Shaping a minibinder for a 4VR domain protein

The target is a 4-vinyl reductase (4VR) domain-containing protein from Myxococcota. Its binding site is mostly helical, a hydrophobic patch with polar and positively charged residues at either end. Nothing here is measured; every structure and outcome is a prediction.

The target sequence, possibly a single domain: MEFISPDPKALVRAANVRATLDAFKLTPGFGQLIVKRHKLDLSELEPGNFVLVQRWLDVMKEIQAHVGAATVRQVGKHIIENGEFPPMYDSVEAILASLDRIYYLNHRGNVGHYHTSREGGNLIVIRCETPYPRYFEWGLIEGICRSKAAKGKPYEVTFVEGAPKSDITCTITVRLK

The starting 71-residue minibinder: MSKKKKKRKKALLKEIFSLIKEIEKKIKEIRKLISSAGNSSSSKKKIEKAEEDLIFLQLKLVVNIEDYLDE

In silico complex, binder last:
């Protein structure tokens, strides 16, 4: 279910929450506002720390409620677009094939799964079974496709919302043009 | 550029100008709240709430500008 962690004790690496606060350089008051409203402690957000997934979901819920889904999509893009990946993840295709593994490197506890399949050679299908907002997932996949791993290649990304009661919140497809 | 992309860019630009007007209205609202404020905690809370609303409007404007540039 979107915005609700299936495991209330599930954890995420704090760097992901910090990246959300820093996502919008042209609106410098935003991070400070989120810190204040959600009573975040900046010492909790140091790179070596984990924080509750539910706290990050609550931040994204507020952003979506007050500003809109397009902003949540931009959070996804900004977090990953300039990311560095280990050498084994040297292409968009490699990252997406390992997306669920990378997801669990950043999380502890039950946070659902990404289900990646390859269809017909150059089409990758990602079914998102996670508590994260569908618009964040869309932005995340777009950010991966525009990252250094893309090496300037033109990927087409499509987005389909999951059914209202489905555990699959969205399905995203990636095709090299 | 496709006709579809040109139409989307026009819609984004229209929304950008609409957001600029909403920001202007919010700034006028904040000025009125300050000019009529006493020193009560109720007055300070109203000003603070309006300032938070302004931050969210600014964020929405930035996102629409980024989408326009990406289109």
């Amino acid at each position: 279910m979107e915005f609700i962690s299936p495991d209330p004790k599930a954890l995420v690496r704090a760097a992901n929450v910090r990246a959300t606060l820093d996502a919008f350089k042209l609106t410098p008051g935003f991070g400070q506002l989120i810190v204040k409203r959600h009573k975040l402690d900046l010492s909790e957000l140091e790179p070596g720390n984990f924080v509750l997934v539910q706290r990050w979901l609550d931040v994204m819920k507020e952003i979506q409620a007050h500003v809109g889904a397009a902003t949540v999509r931009q959070v996804g893009k900004h977090i990953i677009e300039n990311g560095e990946f280990p050498p084994m993840y040297d292409s968009v295709e490699a990252i997406l094939a390992s997306l669920d593994r990378i997801y669990y490197l950043n999380h502890r506890g039950n946070v659902g799964h990404y289900h990646t399949s390859r269809e017909g050679g150059n089409l990758i299908v990602i079914r998102c079974e996670t508590p994260y907002p569908r618009y964040f997932e869309w932005g995340l996949i777009e950010g991966i496709c525009r990252s250094k791993a893309a090496k300037g290649k033109p990927y087409e990304v499509t987005f389909v919302e999951g059914a209202p009661k489905s555990d699959i919140t969205c399905t995203i497809t990636v095709r090299l043009k | 550029m496709s006709k579809k992309k040109k139409k989307r860019k026009k819609a984004l630009l229209k929304e950008i100008f609409s957001l600029i007007k909403e920001i202007e209205k919010k700034i006028k609202e904040i000025r009125k709240l300050i000019s009529s404020a006493g020193n009560s905690s109720s007055s300070k809370k109203k000003i603070e709430k309006a300032e938070e609303d302004l931050i969210f409007l600014q964020l929405k404007l930035v996102v629409n500008i980024e989408d326009y540039l990406d289109e």

The binder meets the target with its second helix, where every mutation sits unless noted otherwise.

Do E22K and F56W improve affinity? Binder Glu22, on the first helix, has no lasting target contact, while Phe56 rests against target Leu33, His66 and Val67. Yes, predicted affinity improves greatly, and both mutations carry forward. Trp56 keeps those partners and adds target Phe30, Glu62 and Ile63. Lys22 stays out of contact, so the larger ring is the likelier cause, though it is not tested alone.

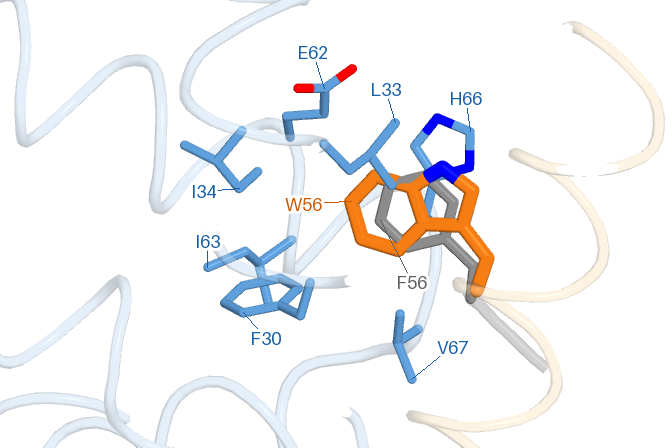
F56W, old side chain in gray and new in orange, with target residues including Phe30, Ile63 and His66 in blue. The close-ups each come from a single predicted structure, whose polar contacts are dashed; some don't hold up in repeat predictions, and the text doesn't count them.

Should V63N with D67Y be a priority? Binder Val63 nestles among target Phe24, Ala70, Thr71 and Gln74, and Asp67 hydrogen-bonds to that glutamine. No, predicted binding falls below the best design so far. Asn63 hydrogen-bonds to target Thr71 but loses valine's other partners, while Tyr67 bonds to the backbone of target Ala70 and lies against Arg73 and Gln74. The new bonds may not repay the lost hydrophobic packing.

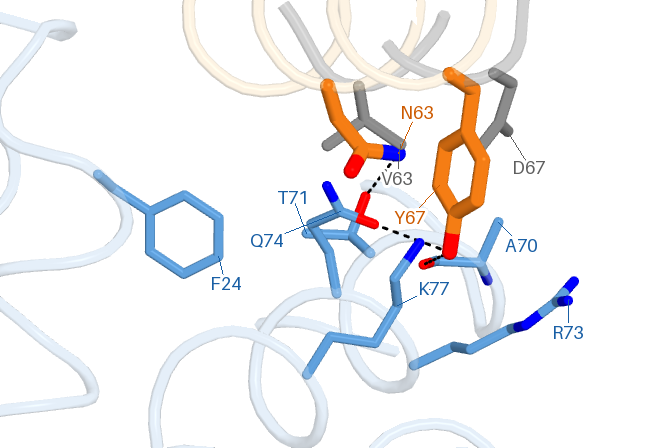
V63N and D67Y with target Phe24, Ala70, Thr71 and Gln74.

Do D67L and D70E help or harm? Binder Asp67 hydrogen-bonds to target Gln74, and Asp70 forms a salt bridge with target Lys77. They help predicted binding, and both are kept. Leu67 only grazes the target, but Glu70 reaches target Gln74, Lys77 and Arg146, and binder Glu66 gains a hydrogen bond to Gln74. Glutamate's extra length may suit this polar edge.

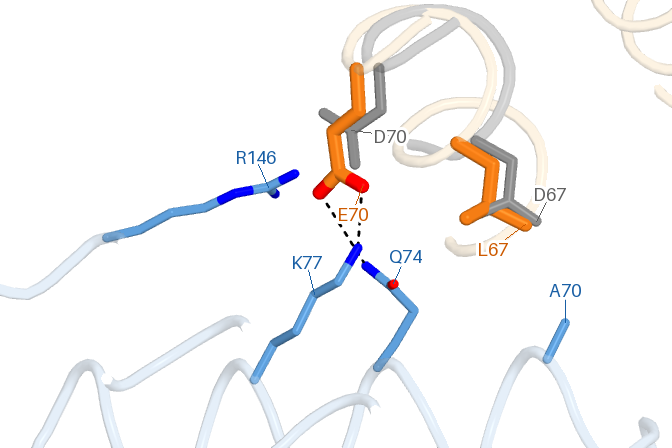
D67L and D70E with target Gln74, Lys77 and Arg146.

Is binding diminished by E66I and L67N? Binder Glu66 hydrogen-bonds to target Gln74 and His78, while Leu67 brushes target Ala70, Gln74 and Lys77. Yes, predicted binding is sharply diminished. Asn67 bonds to target Gln74, but Ile66 hardly reaches it, and binder Val62, Val63 and Glu70 lose contacts too. Glu66's hydrogen bonds may help seat this whole stretch.

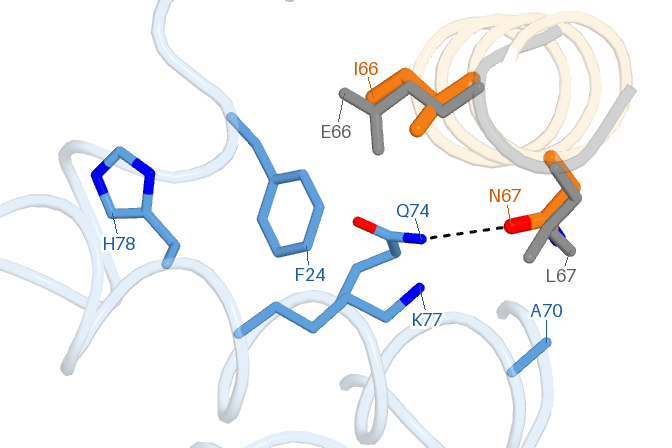
E66I and L67N with target Gln74, Lys77 and His78.

Would a variant with K4A and E52D bind less well? Binder Lys4, on the first helix, has no stable contact, while Glu52 touches target Leu33 and pairs with Lys36 and Arg37. No, it is predicted to bind better, and becomes the best design so far. Ala4 remains uninvolved, and Asp52 keeps target Leu33 and Lys36 but loses Arg37. These contacts do not explain the gain.

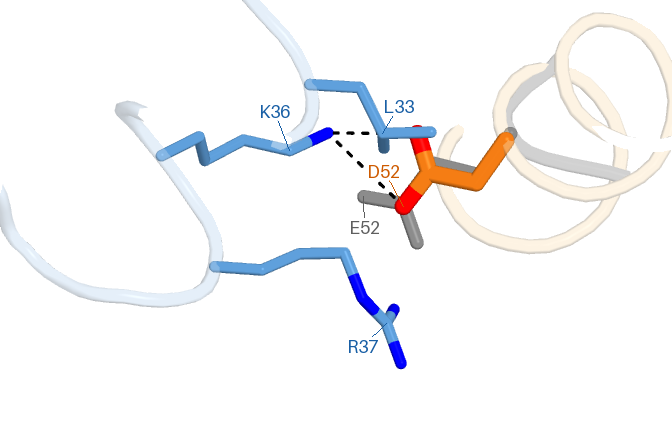
E52D with target Leu33, Lys36 and Arg37.

Can I55Y and E66W raise affinity? Binder Ile55 lies against target Gly29 and Leu33, and Glu66 bonds to target Gln74 and His78. No, predicted affinity drops steeply. The variant cannot be placed reliably, so its contacts are unknown, but crowding and lost hydrogen bonds are both plausible.

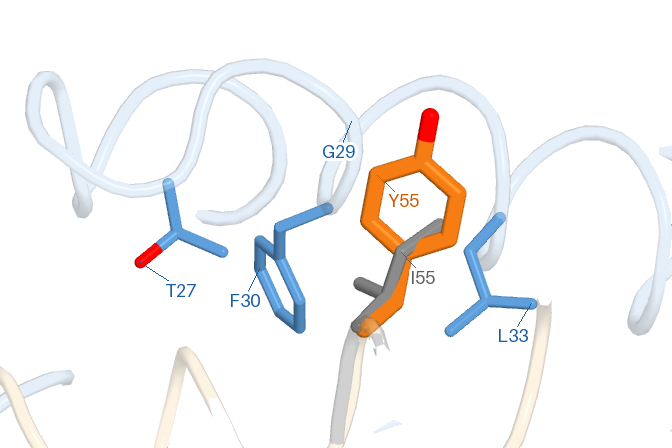
I55Y overlaid on the earlier design's pose, with target Gly29, Phe30 and Leu33.

Is I55Y with L59I worth prioritizing? Binder Ile55 covers target Gly29 and Leu33, and Leu59 fits against target Phe24, Phe30 and Thr71. No, computed binding falls a long way, and no trustworthy pose emerges. Tyrosine's bulk, or isoleucine's branching near the backbone, might spoil the fit.

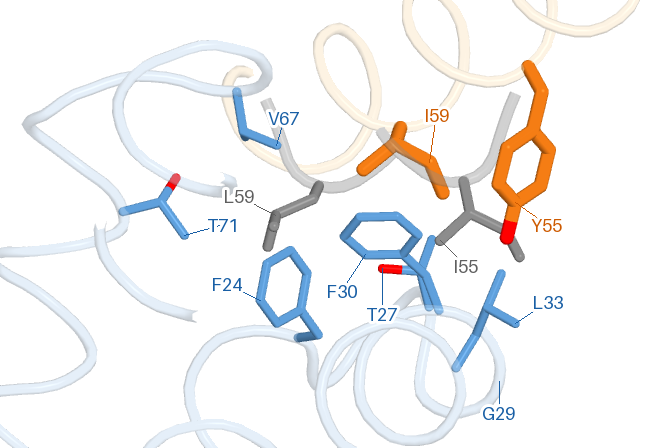
I55Y and L59I with target Phe24, Gly29, Phe30 and Leu33.

Are L59Q and V62I a help or a harm? Binder Leu59 contacts target Phe24, Phe30 and Thr71, and Val62 leans on target Leu26. They harm predicted binding badly. Ile62 keeps its partner, and Gln59 stays against the target's aromatic rings, bonding to Thr27 and trading Thr71 for Val67. Binder Val63 and Glu66 lose contacts while Leu67 settles onto target Ala70, suggesting that the helix shifts unfavorably.

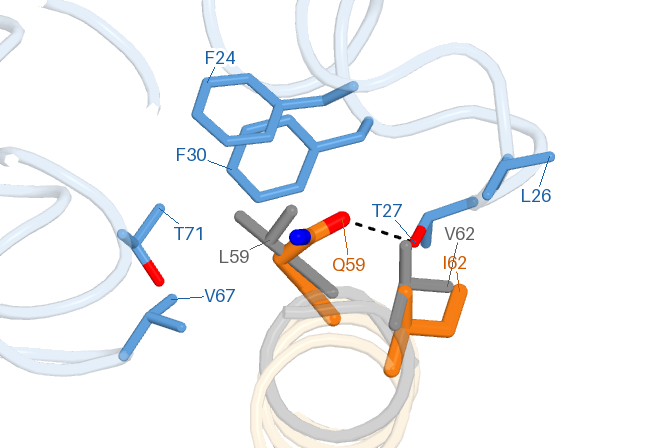
L59Q and V62I with target Phe24, Leu26, Thr27 and Phe30.

Do W56M and V63M weaken binding? Binder Trp56 spans target Leu33, Glu62, Ile63, His66 and Val67, now with a hydrogen bond to His66, and Val63 sits by target Phe24 and Thr71. Yes, modelled binding is much weaker, with no dependable pose. Methionine offers neither tryptophan's broad ring nor valine's compactness, so either mutation could be responsible.

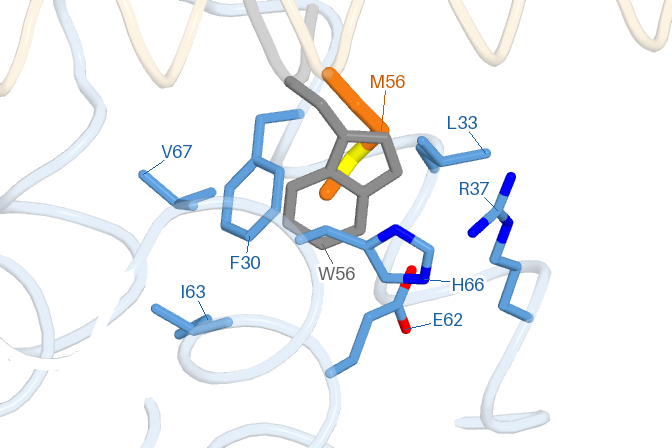
W56M with target Leu33, Ile63, His66 and Val67.

Would E48V with L59M bind less well than the best design so far? Binder Glu48 forms a salt bridge with target Lys36, and Leu59 meets target Phe24, Phe30 and Thr71. Yes, it is expected to bind far less well. Val48 forfeits the salt bridge, Met59 swaps target Thr71 for Thr27, and binder Trp56 loses target Ile63. Lost charge pairing and altered packing may both contribute.

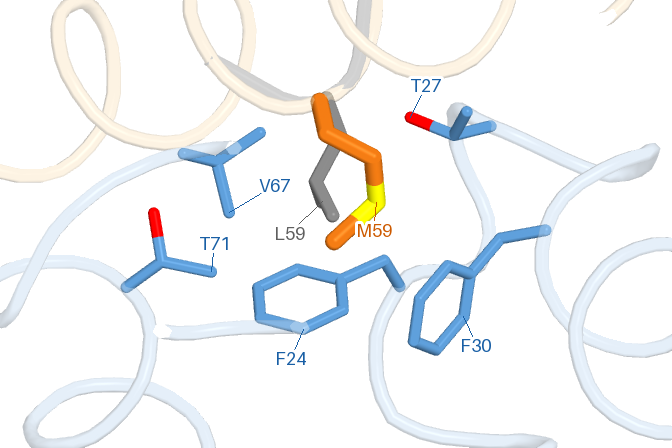
L59M with target Phe24, Thr27, Phe30 and Thr71.

Does affinity improve with L59K and L67A? Binder Leu59 sits against target Phe24, Phe30 and Thr71, while Leu67 skims target Ala70, Arg73 and Gln74. No, predicted affinity plunges, and the binder's placement is uncertain. Burying lysine's charge in a hydrophobic patch is probably costly.

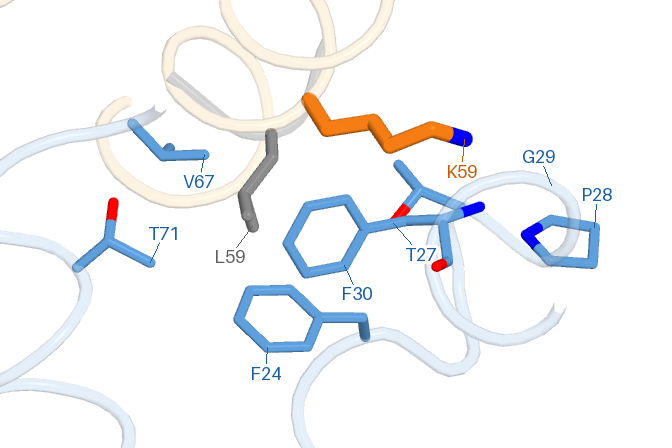
L59K with target Phe24, Phe30, Val67 and Thr71.

Do Q58H and V63N deserve priority? Binder Gln58 just reaches target Thr27, and Val63 contacts target Phe24, Ala70, Thr71 and Gln74. No, predicted binding falls sharply. His58 hydrogen-bonds to target Thr27 and Asn63 to target Thr71, but valine's packing against Phe24 and Ala70 is gone. As in the earlier V63N trial, polar bonds seem a poor substitute.

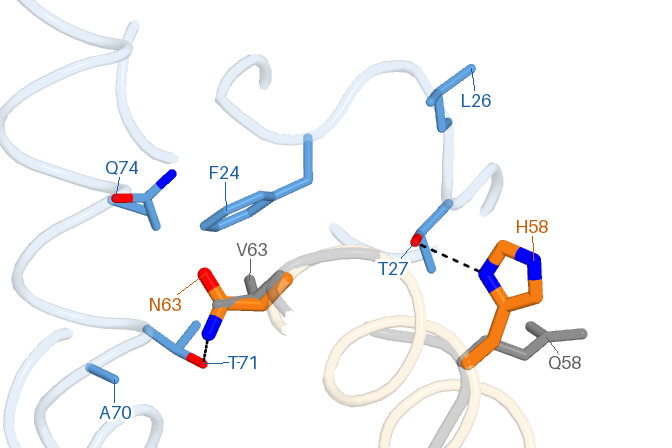
Q58H and V63N with target Phe24, Thr27, Ala70 and Thr71.

Does pairing V63M with E70W help or hurt? Binder Val63 tucks in beside target Phe24 and Thr71, and Glu70 now pairs only with target Lys77. It hurts predicted binding severely, leaving no reliable pose. Methionine may overfill valine's space, and tryptophan cannot form the salt bridge.

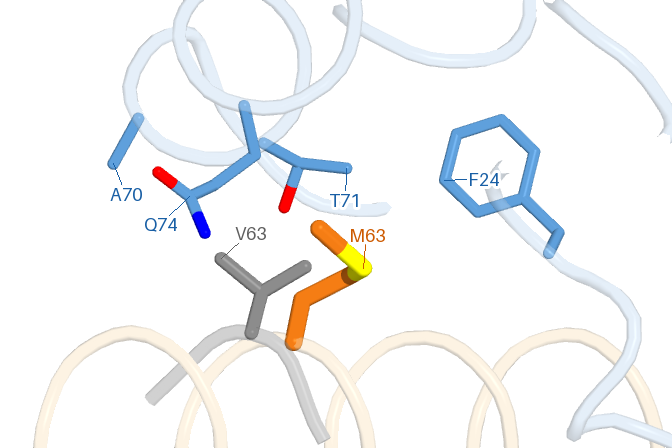
V63M with target Phe24, Ala70, Thr71 and Gln74.

Is binding reduced by W56T and V62I? Binder Trp56 fills the space around target Leu33, Ile63 and His66, and Val62 touches target Leu26. Yes, computed binding is greatly reduced, and the complex is too uncertain to read. Threonine is probably too small to replace the ring, though V62I may share the blame.

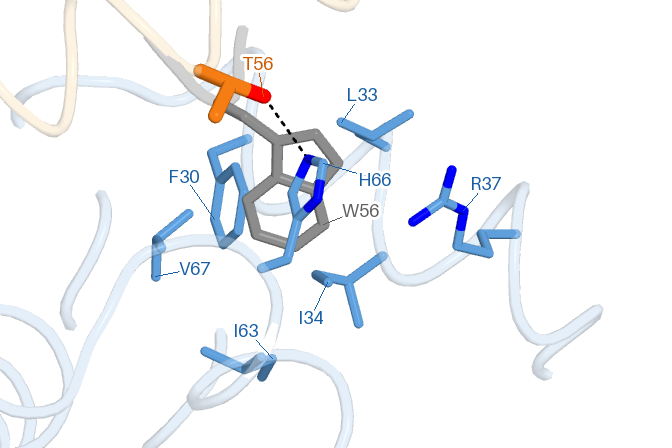
W56T with target Phe30, Leu33, Ile63 and His66.

Would I55S and L59Y make a weaker binder? Binder Ile55 rests on target Gly29 and Leu33, and Leu59 on target Phe24, Phe30 and Thr71. Yes, a far weaker one is predicted, without a convincing pose. Serine may give up hydrophobic contact while tyrosine crowds leucine's space.

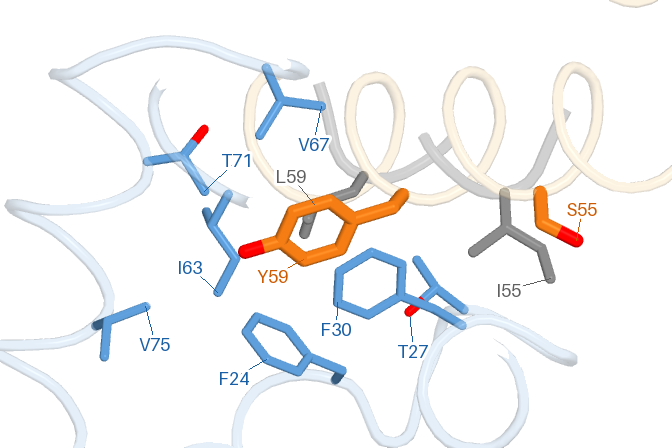
I55S and L59Y with target Phe24, Phe30, Val67 and Thr71.

Should K60M with E70R be high on the list to make? Binder Lys60 lies along target Val67, and Glu70 pairs with target Lys77. No, predicted binding drops heavily. With no firm pose to inspect, one plausible cause is repulsion between Arg70 and target Lys77 and Arg146.

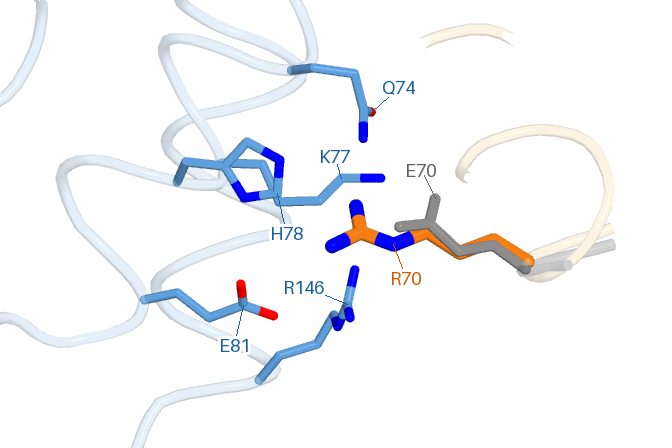
E70R overlaid on the earlier design's pose, with target Gln74, Lys77 and Arg146.

Do E48Q and L59S help or hinder? Binder Glu48 pairs with target Lys36, and Leu59 touches target Phe24, Phe30 and Thr71. They hinder predicted binding. Gln48 loses the salt bridge, Ser59 retains only target Phe30, and binder Trp56 slips off target Ile63. The decline is milder than in the other Leu59 trials, perhaps because a gap costs less than a misfit, though the accompanying mutations differ.

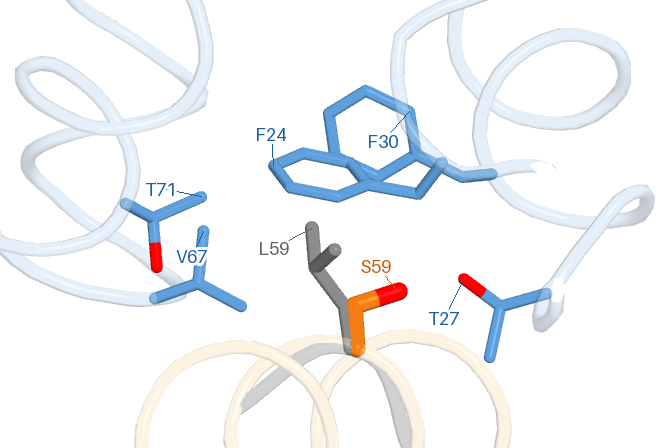
L59S with target Phe24, Phe30 and Thr71.

The best design overall carries K4A, E22K, E52D, F56W, D67L and D70E. It is predicted to bind far better than the starting design, and its interface is modelled with confidence.

Its sequence: MSKAKKKRKKALLKEIFSLIKKIEKKIKEIRKLISSAGNSSSSKKKIEKAEDDLIWLQLKLVVNIELYLEE

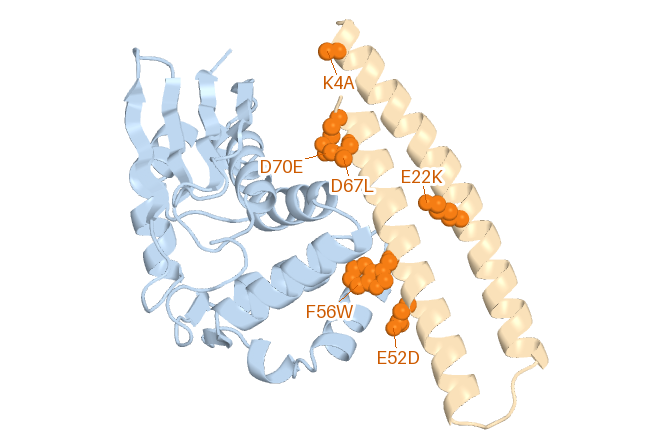
The final complex, target in pale blue and binder in pale orange, with side chains changed from the start as orange spheres.

The predictions favor a binder helix with a closely fitted hydrophobic middle, although paired mutations make each position's preference an inference. Position 56 suits a large aromatic, with tryptophan spreading from target Leu33 to His66. Binder Ile55, Leu59, Val62 and Val63 supply modest aliphatic side chains for the surface around target Phe24, Leu26, Phe30 and Leu33, while Lys60 leans on target Val67.

At the ends, the predictions favor acidic side chains: binder Glu48 and Asp52 for target Lys36, Glu66 for target Gln74 and His78, and Glu70 for target Lys77. They argue against removing or reversing those charges, shrinking Trp56, or putting polar or bulkier residues at binder positions 55, 59 and 63. At Leu59, even variants carrying isoleucine or methionine are predicted to bind far worse.